# A nanobody against Arabidopsis MLP-like protein 43

Target, MLP-like protein 43 of Arabidopsis thaliana: AEASSLVGKLETEVEIKASAKKFHHMFTERPHHVSKATPDKIHGCELHEGDWGKVGSIVIWKYVHDGKLTVGKNKIEAVDPEKNLITFKVLEGDLMNEYKSFAFTLQVTPKQGESGSIAHWHLEYEKISEEVAHPETLLQFCVEISKEIDEHLLAEE

Starting nanobody (VHH): QLQLVESGGGLVQAGGSMRLSCAASRNVDFYYGGWHRQAPGKQRELVAKILNDRTSYADSVKGRFTISRDNTKNTVYLQMNSLKVEDTAVYYCAAILDRDVAFYWGQGTQVTVSS

The target site comprises helical residues H32, H33, S35, K36, A37, E148, E151, H152 and A155, loop residues P39, D40, K41, D66 and G67, and strand residues H43, K68 and L69. Numbering is sequential along each chain and follows no antibody scheme.

All structures and outcomes here are computed predictions, plausible but untested by experiment. Each step mutates the parent, the best nanobody so far.

## 1. V101->H/F103->T

Two hydrophobic CDR3 residues become polar. Their original contacts are unknown, because the starting nanobody has no reliable placement on the target. Predicted binding is weaker. The mutant is equally hard to place, though lost nonpolar surface may be a cause.

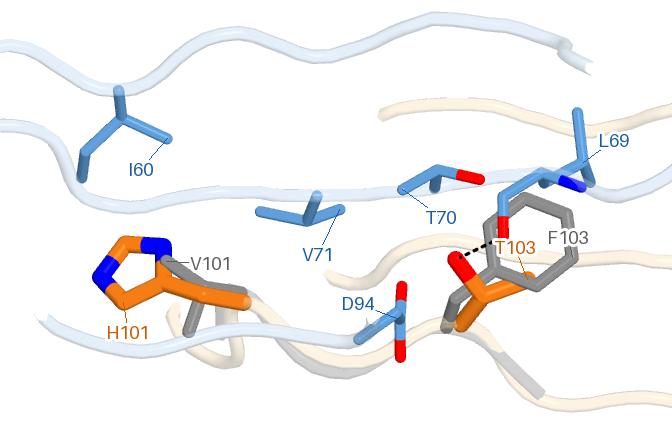
V101->H/F103->T near target L69 and V71, with the parent laid onto the new pose, old side chains gray, new ones orange and target residues blue. Dashes in these pictures mark polar contacts in a single prediction; the text counts only contacts that most of the models share.

## 2. V101->Q

Valine alone is replaced, by a longer, polar glutamine. This is predicted to impair binding. No clear interface emerges, but both substitutions suggest that position 101 prefers a nonpolar side chain.

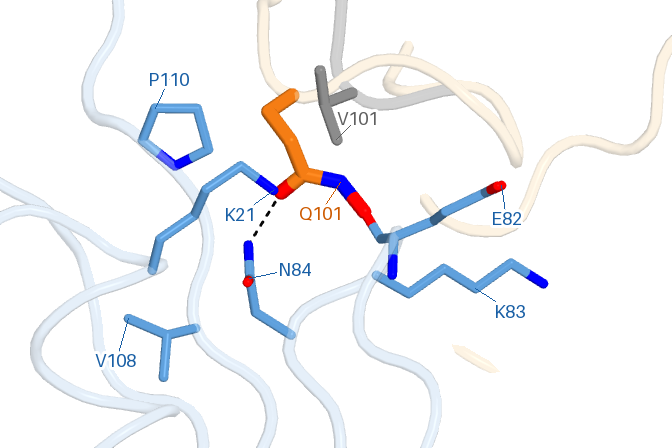
V101->Q near target E82, K83 and N84, parent overlaid.

## 3. K49->Y/L51->E

CDR2 trades a positive charge for an aromatic ring, and a leucine for an acid. The pair is computed to be unfavorable. Without a dependable pose, the cause remains open.

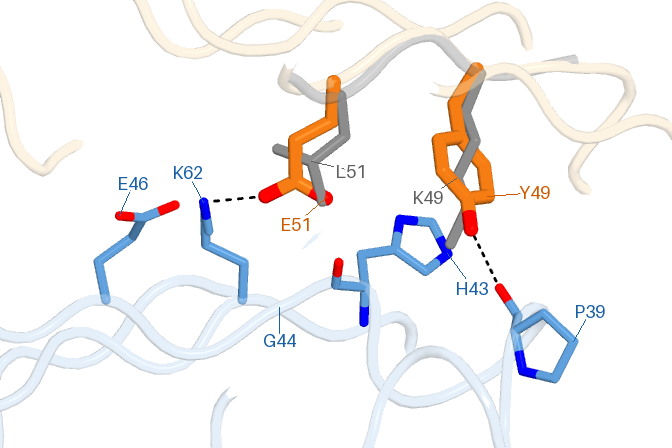
K49->Y/L51->E near target P39, H43 and E46, parent overlaid.

## 4. Y31->E/L51->W/I96->D

Acids enter CDR1 and CDR3, while CDR2 gains a bulky indole. The combination is predicted to diminish binding. Its contacts are uncertain, but the new carboxylates could be costly to bury.

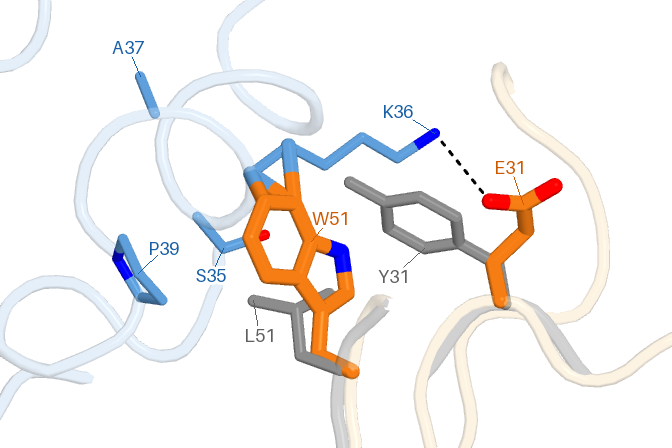
Y31->E/L51->W near target S35, K36 and P39, parent overlaid.

## 5. R54->H/I96->E/L97->W

A CDR2 arginine becomes histidine, and two aliphatic CDR3 residues become an acid and a large aromatic. Predicted binding weakens. The orientation stays unresolved, and no single mutation can be blamed.

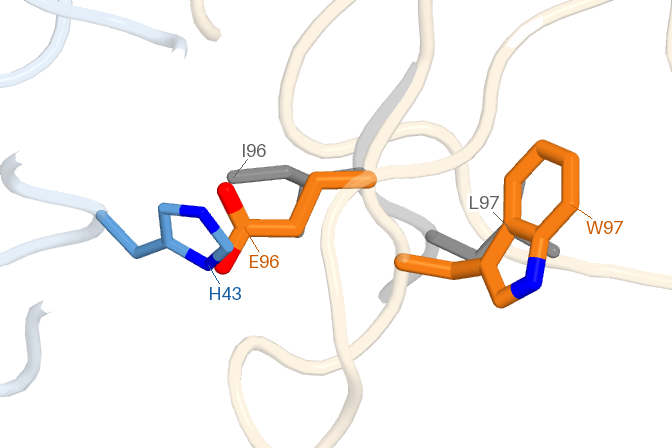
I96->E/L97->W near target H43, parent overlaid.

## 6. K49->N

A short, neutral amide replaces the CDR2 lysine. The mutation is predicted to destabilize the complex. Lysine's charge or reach may be useful, although no partner can be assigned here.

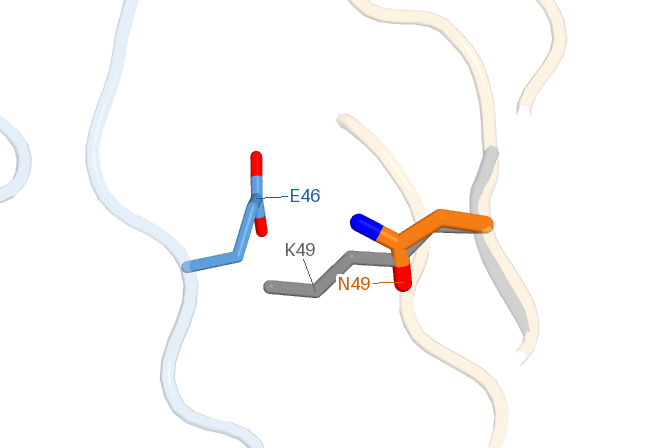
K49->N near target E46, parent overlaid.

## 7. Y31->Q/Y32->M/I96->Y

CDR1 gives up two aromatic rings and CDR3 acquires one. The change is computed to be unfavorable. There are no trustworthy contacts to explain why.

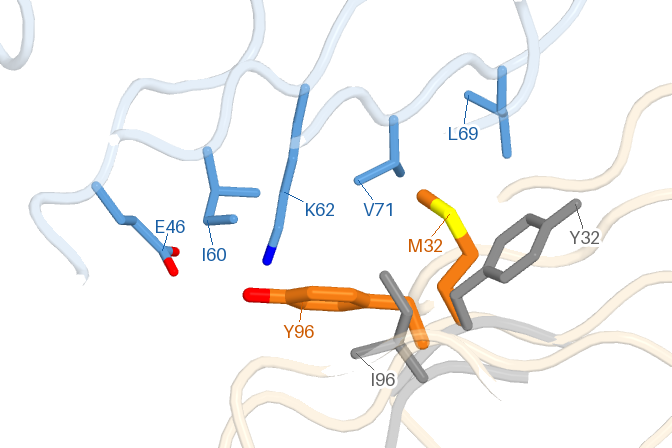
Y32->M/I96->Y near target I60, K62 and L69, parent overlaid.

## 8. D100->E/F103->Y

In CDR3, an acid lengthens by a methylene and a phenyl ring gains a hydroxyl. Together they are predicted to impair binding. The placement remains doubtful, and either mutation could be responsible.

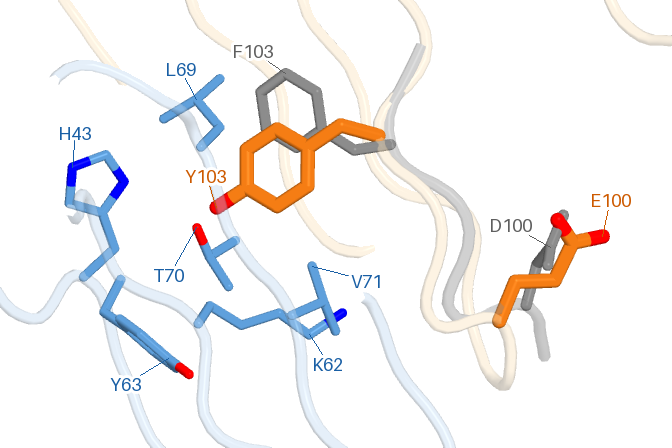
D100->E/F103->Y near target H43, K62 and L69, parent overlaid.

## 9. D100->E/V101->P/F103->Y

The same pair is joined by a proline, which restricts the CDR3 backbone. Predicted binding is weaker than for the starting nanobody, which is still the parent. The added constraint yields no well-defined pose.

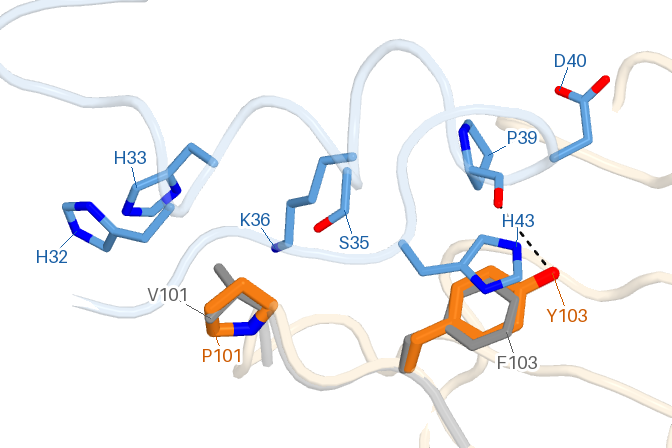
V101->P/F103->Y with target H32, K36, P39 and H43.

## 10. D100->E

The CDR3 aspartate is lengthened on its own. This is predicted to improve binding, and the mutant becomes the parent.

The nanobody now adopts a definite pose, with the E100 backbone hydrogen-bonded to target K36. Aspartate has the same backbone atoms, so glutamate may act indirectly, through loop shape. In hindsight, F103->Y appears to be the liability in step 8.

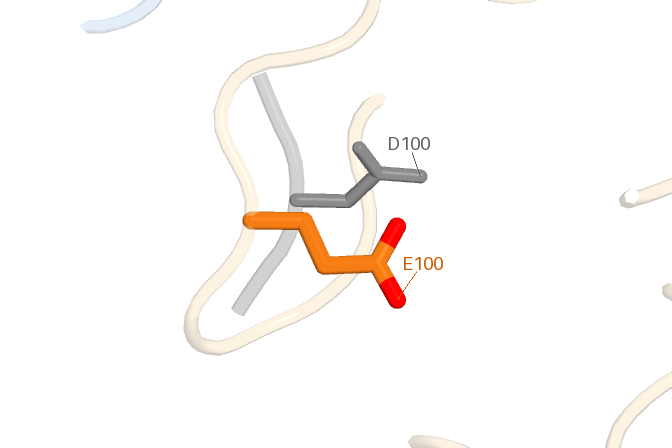
D100->E, with no target residue close enough to draw.

## 11. I96->Y/F103->Y

Tyrosines replace I96, which rests against target S35, and F103, which lies on target P39 and H43. The pair is predicted to destabilize the complex and is dropped. The pose becomes uncertain again. Larger, more polar side chains may fit these contacts poorly, in keeping with step 8.

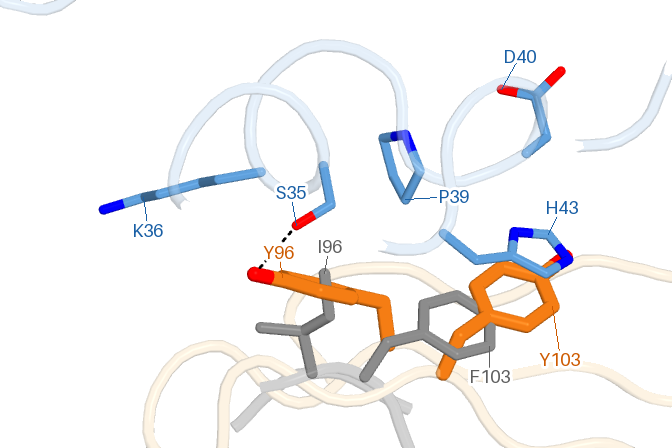
I96->Y/F103->Y with target S35, P39 and H43.

## 12. Y31->W/N52->R/R99->E

In the parent, Y31 of CDR1 leans on target K36 and hydrogen-bonds to its backbone. N52 of CDR2 has no lasting contact, and R99 of CDR3 only grazes K36. With the three mutations, predicted binding is much stronger, and all are carried forward.

W31 preserves the K36 interactions and also lies against target H152. R52 brushes target A155, while E99 stays marginally in touch with K36. The broader ring may add packing, and the charge reversal may relieve repulsion near the lysine, but this step cannot apportion credit.

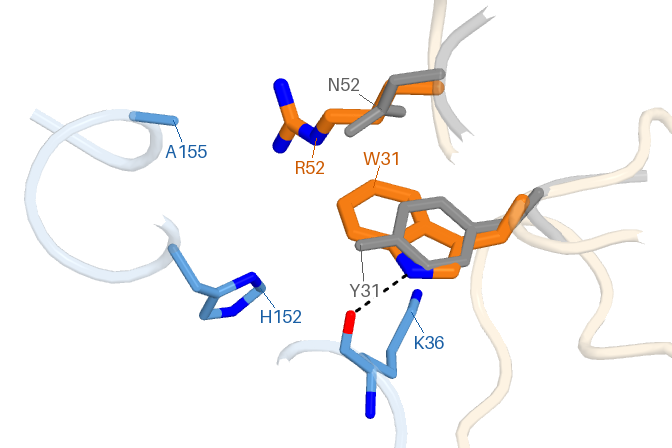
Y31->W/N52->R with target K36, H152 and A155.

## 13. W31->Y

The tryptophan spanning target K36 and H152 reverts to tyrosine. Predicted binding is essentially unchanged, and the parent keeps W31. Tyrosine retains the K36 interactions and hydrogen-bonds to H152. Either ring serves here, suggesting that the previous gain owes most to N52->R, R99->E or both.

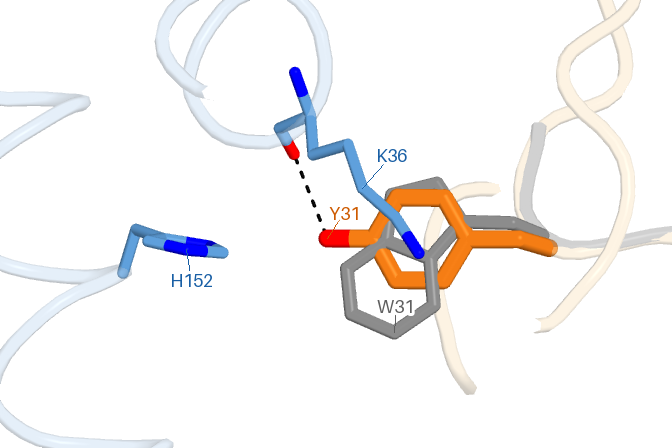
W31->Y with target K36 and H152.

## 14. W31->Y/V101->P

The same reversion is paired with proline in place of V101, which nestles among target H32, H33 and K36 and hydrogen-bonds through its backbone to S35. The pair is predicted to diminish binding and is not kept.

P101 retains those contacts, but Y31 misses target H152 and E100 loses its bond to K36. Elsewhere, binder R44 meets target L69, I96 meets target P39, the L97 backbone bonds to K36, and K49 no longer sits near the like-charged target K41. These apparent gains do not compensate, perhaps because proline strains the loop.

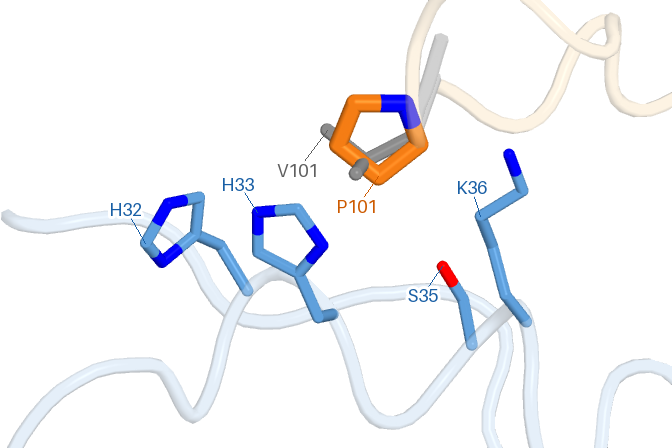
V101->P with target H32, H33, S35 and K36.

## 15. V101->P

Proline alone replaces the valine lying against the target helix. The mutation is computed to be unfavorable, so valine stays.

P101 keeps target H32 and the S35 bond but loses H33 and K36. The backbone bond to K36 shifts from binder E100 to D98, and I96 reaches target P39. In both this step and the last, proline seems to rearrange CDR3 into a less suitable shape.

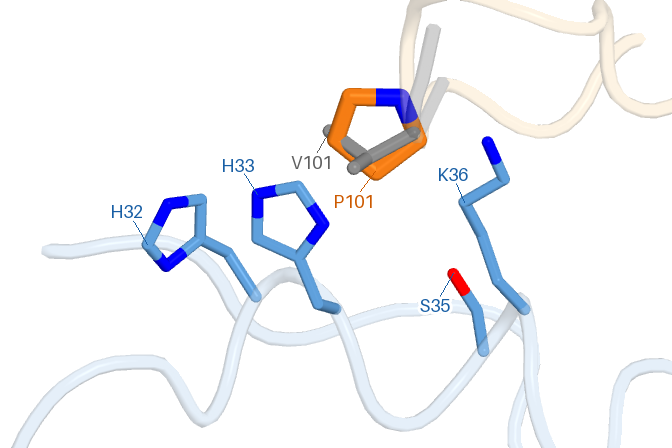
V101->P beside target H32, H33, S35 and K36.

## 16. D29->N/S56->N

Asparagines replace D29 in CDR1 and S56 in CDR2, neither of which touches the target consistently. The pair is predicted to boost binding and joins the parent.

Neither asparagine makes a lasting contact, but the binder's D98 backbone gains a hydrogen bond to target K36. Direct contacts at the mutated positions do not explain the gain, which may come from loop conformation or altered charge.

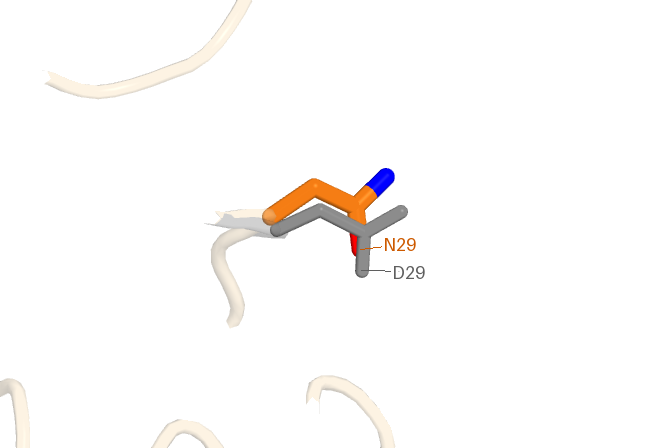
D29->N, with no target residue near enough to show.

## 17. W31->P

Proline replaces the indole that covers target K36 and H152. Predicted binding is far weaker, and the mutation is discarded. The nanobody can no longer be placed reliably. Proline has neither an aromatic face nor a hydrogen-bond donor, and it may also distort CDR1.

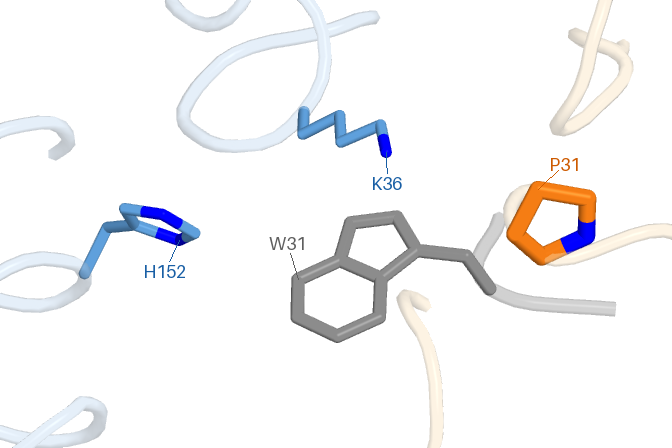
W31->P with target K36 and H152.

## 18. W31->Y/E99->G/F103->A

Three side chains shrink: W31 on target K36 and H152, E99 at the fringe of K36, and F103 on target P39 and H43. This is predicted to impair binding severely, and the parent stands.

No definite pose survives. Removal of the F103 ring is a plausible cause, but glycine also removes a charge and may loosen CDR3, and the three effects are not separated.

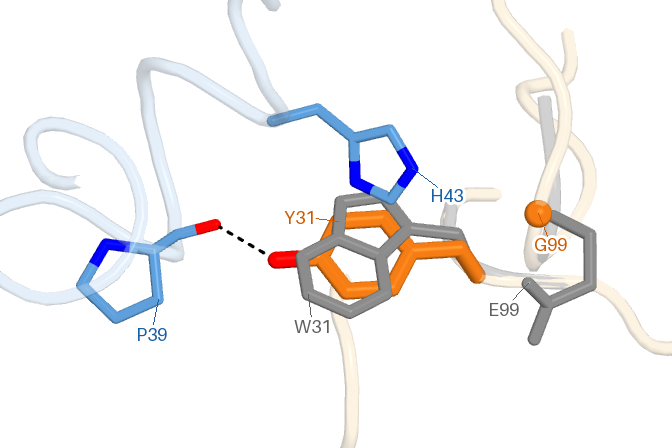
W31->Y/E99->G with target P39 and H43, parent overlaid.

## 19. W31->Y

Tyrosine alone replaces the tryptophan on target K36 and H152, now in a parent carrying N29 and N56. The mutation is predicted to diminish binding, so W31 is retained.

Y31 makes the same contacts as in step 13. However, binder R54 loses its salt bridge to target E151, D98 its backbone bond to K36, and V101 its contact with H32. The choice of ring seems to depend on context: here tryptophan may help hold the wider interface in register.

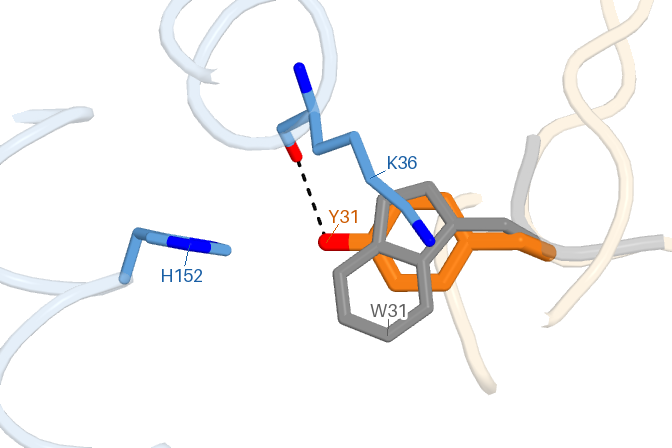
W31->Y beside target K36 and H152.

## The resulting design and what the target favors

The best design is that of step 16: QLQLVESGGGLVQAGGSMRLSCAASRNVNFWYGGWHRQAPGKQRELVAKILRDRTNYADSVKGRFTISRDNTKNTVYLQMNSLKVEDTAVYYCAAILDEEVAFYWGQGTQVTVSS

It carries D29->N/Y31->W/N52->R/S56->N/R99->E/D100->E. Its predicted binding is much stronger than that of the starting nanobody, although the modelled interface is only moderately certain.

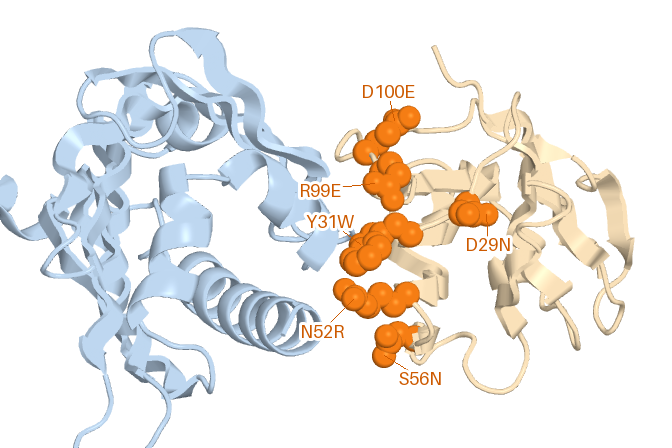
The whole final complex, target pale blue and nanobody pale orange, with side chains that differ from the start as orange spheres.

The predictions favor a binder that surrounds target K36. Binder W31, I96 and V101 press against this lysine, W31 bonds to its backbone, and the backbones of D98 and E100 add hydrogen bonds. Position 31 is best served by an aromatic ring, with tryptophan matching or surpassing tyrosine. Valine is preferred at 101, and isoleucine suits 96, though its replacements appear only in combinations.

Next to this center, target P39 and H43 take hydrophobic cover: binder Y32, L51 and F103 lie on the proline, and F103 and framework W105 on the histidine. Framework Q43 meets target G67 and K68, and L46 meets target D40. Long, positive side chains suit positions 49 and 54, which form salt bridges with target D40 and E151, respectively.

The predictions also favor glutamate at 100 and the pairs R52/E99 and N29/N56, although these side chains make little direct contact. They disfavor proline at 31 or 101, glutamine at 101 and asparagine at 49. Every variant that replaces F103 or puts an acid at 96 also has weaker predicted binding, so such changes are best avoided, even though each comes with other mutations.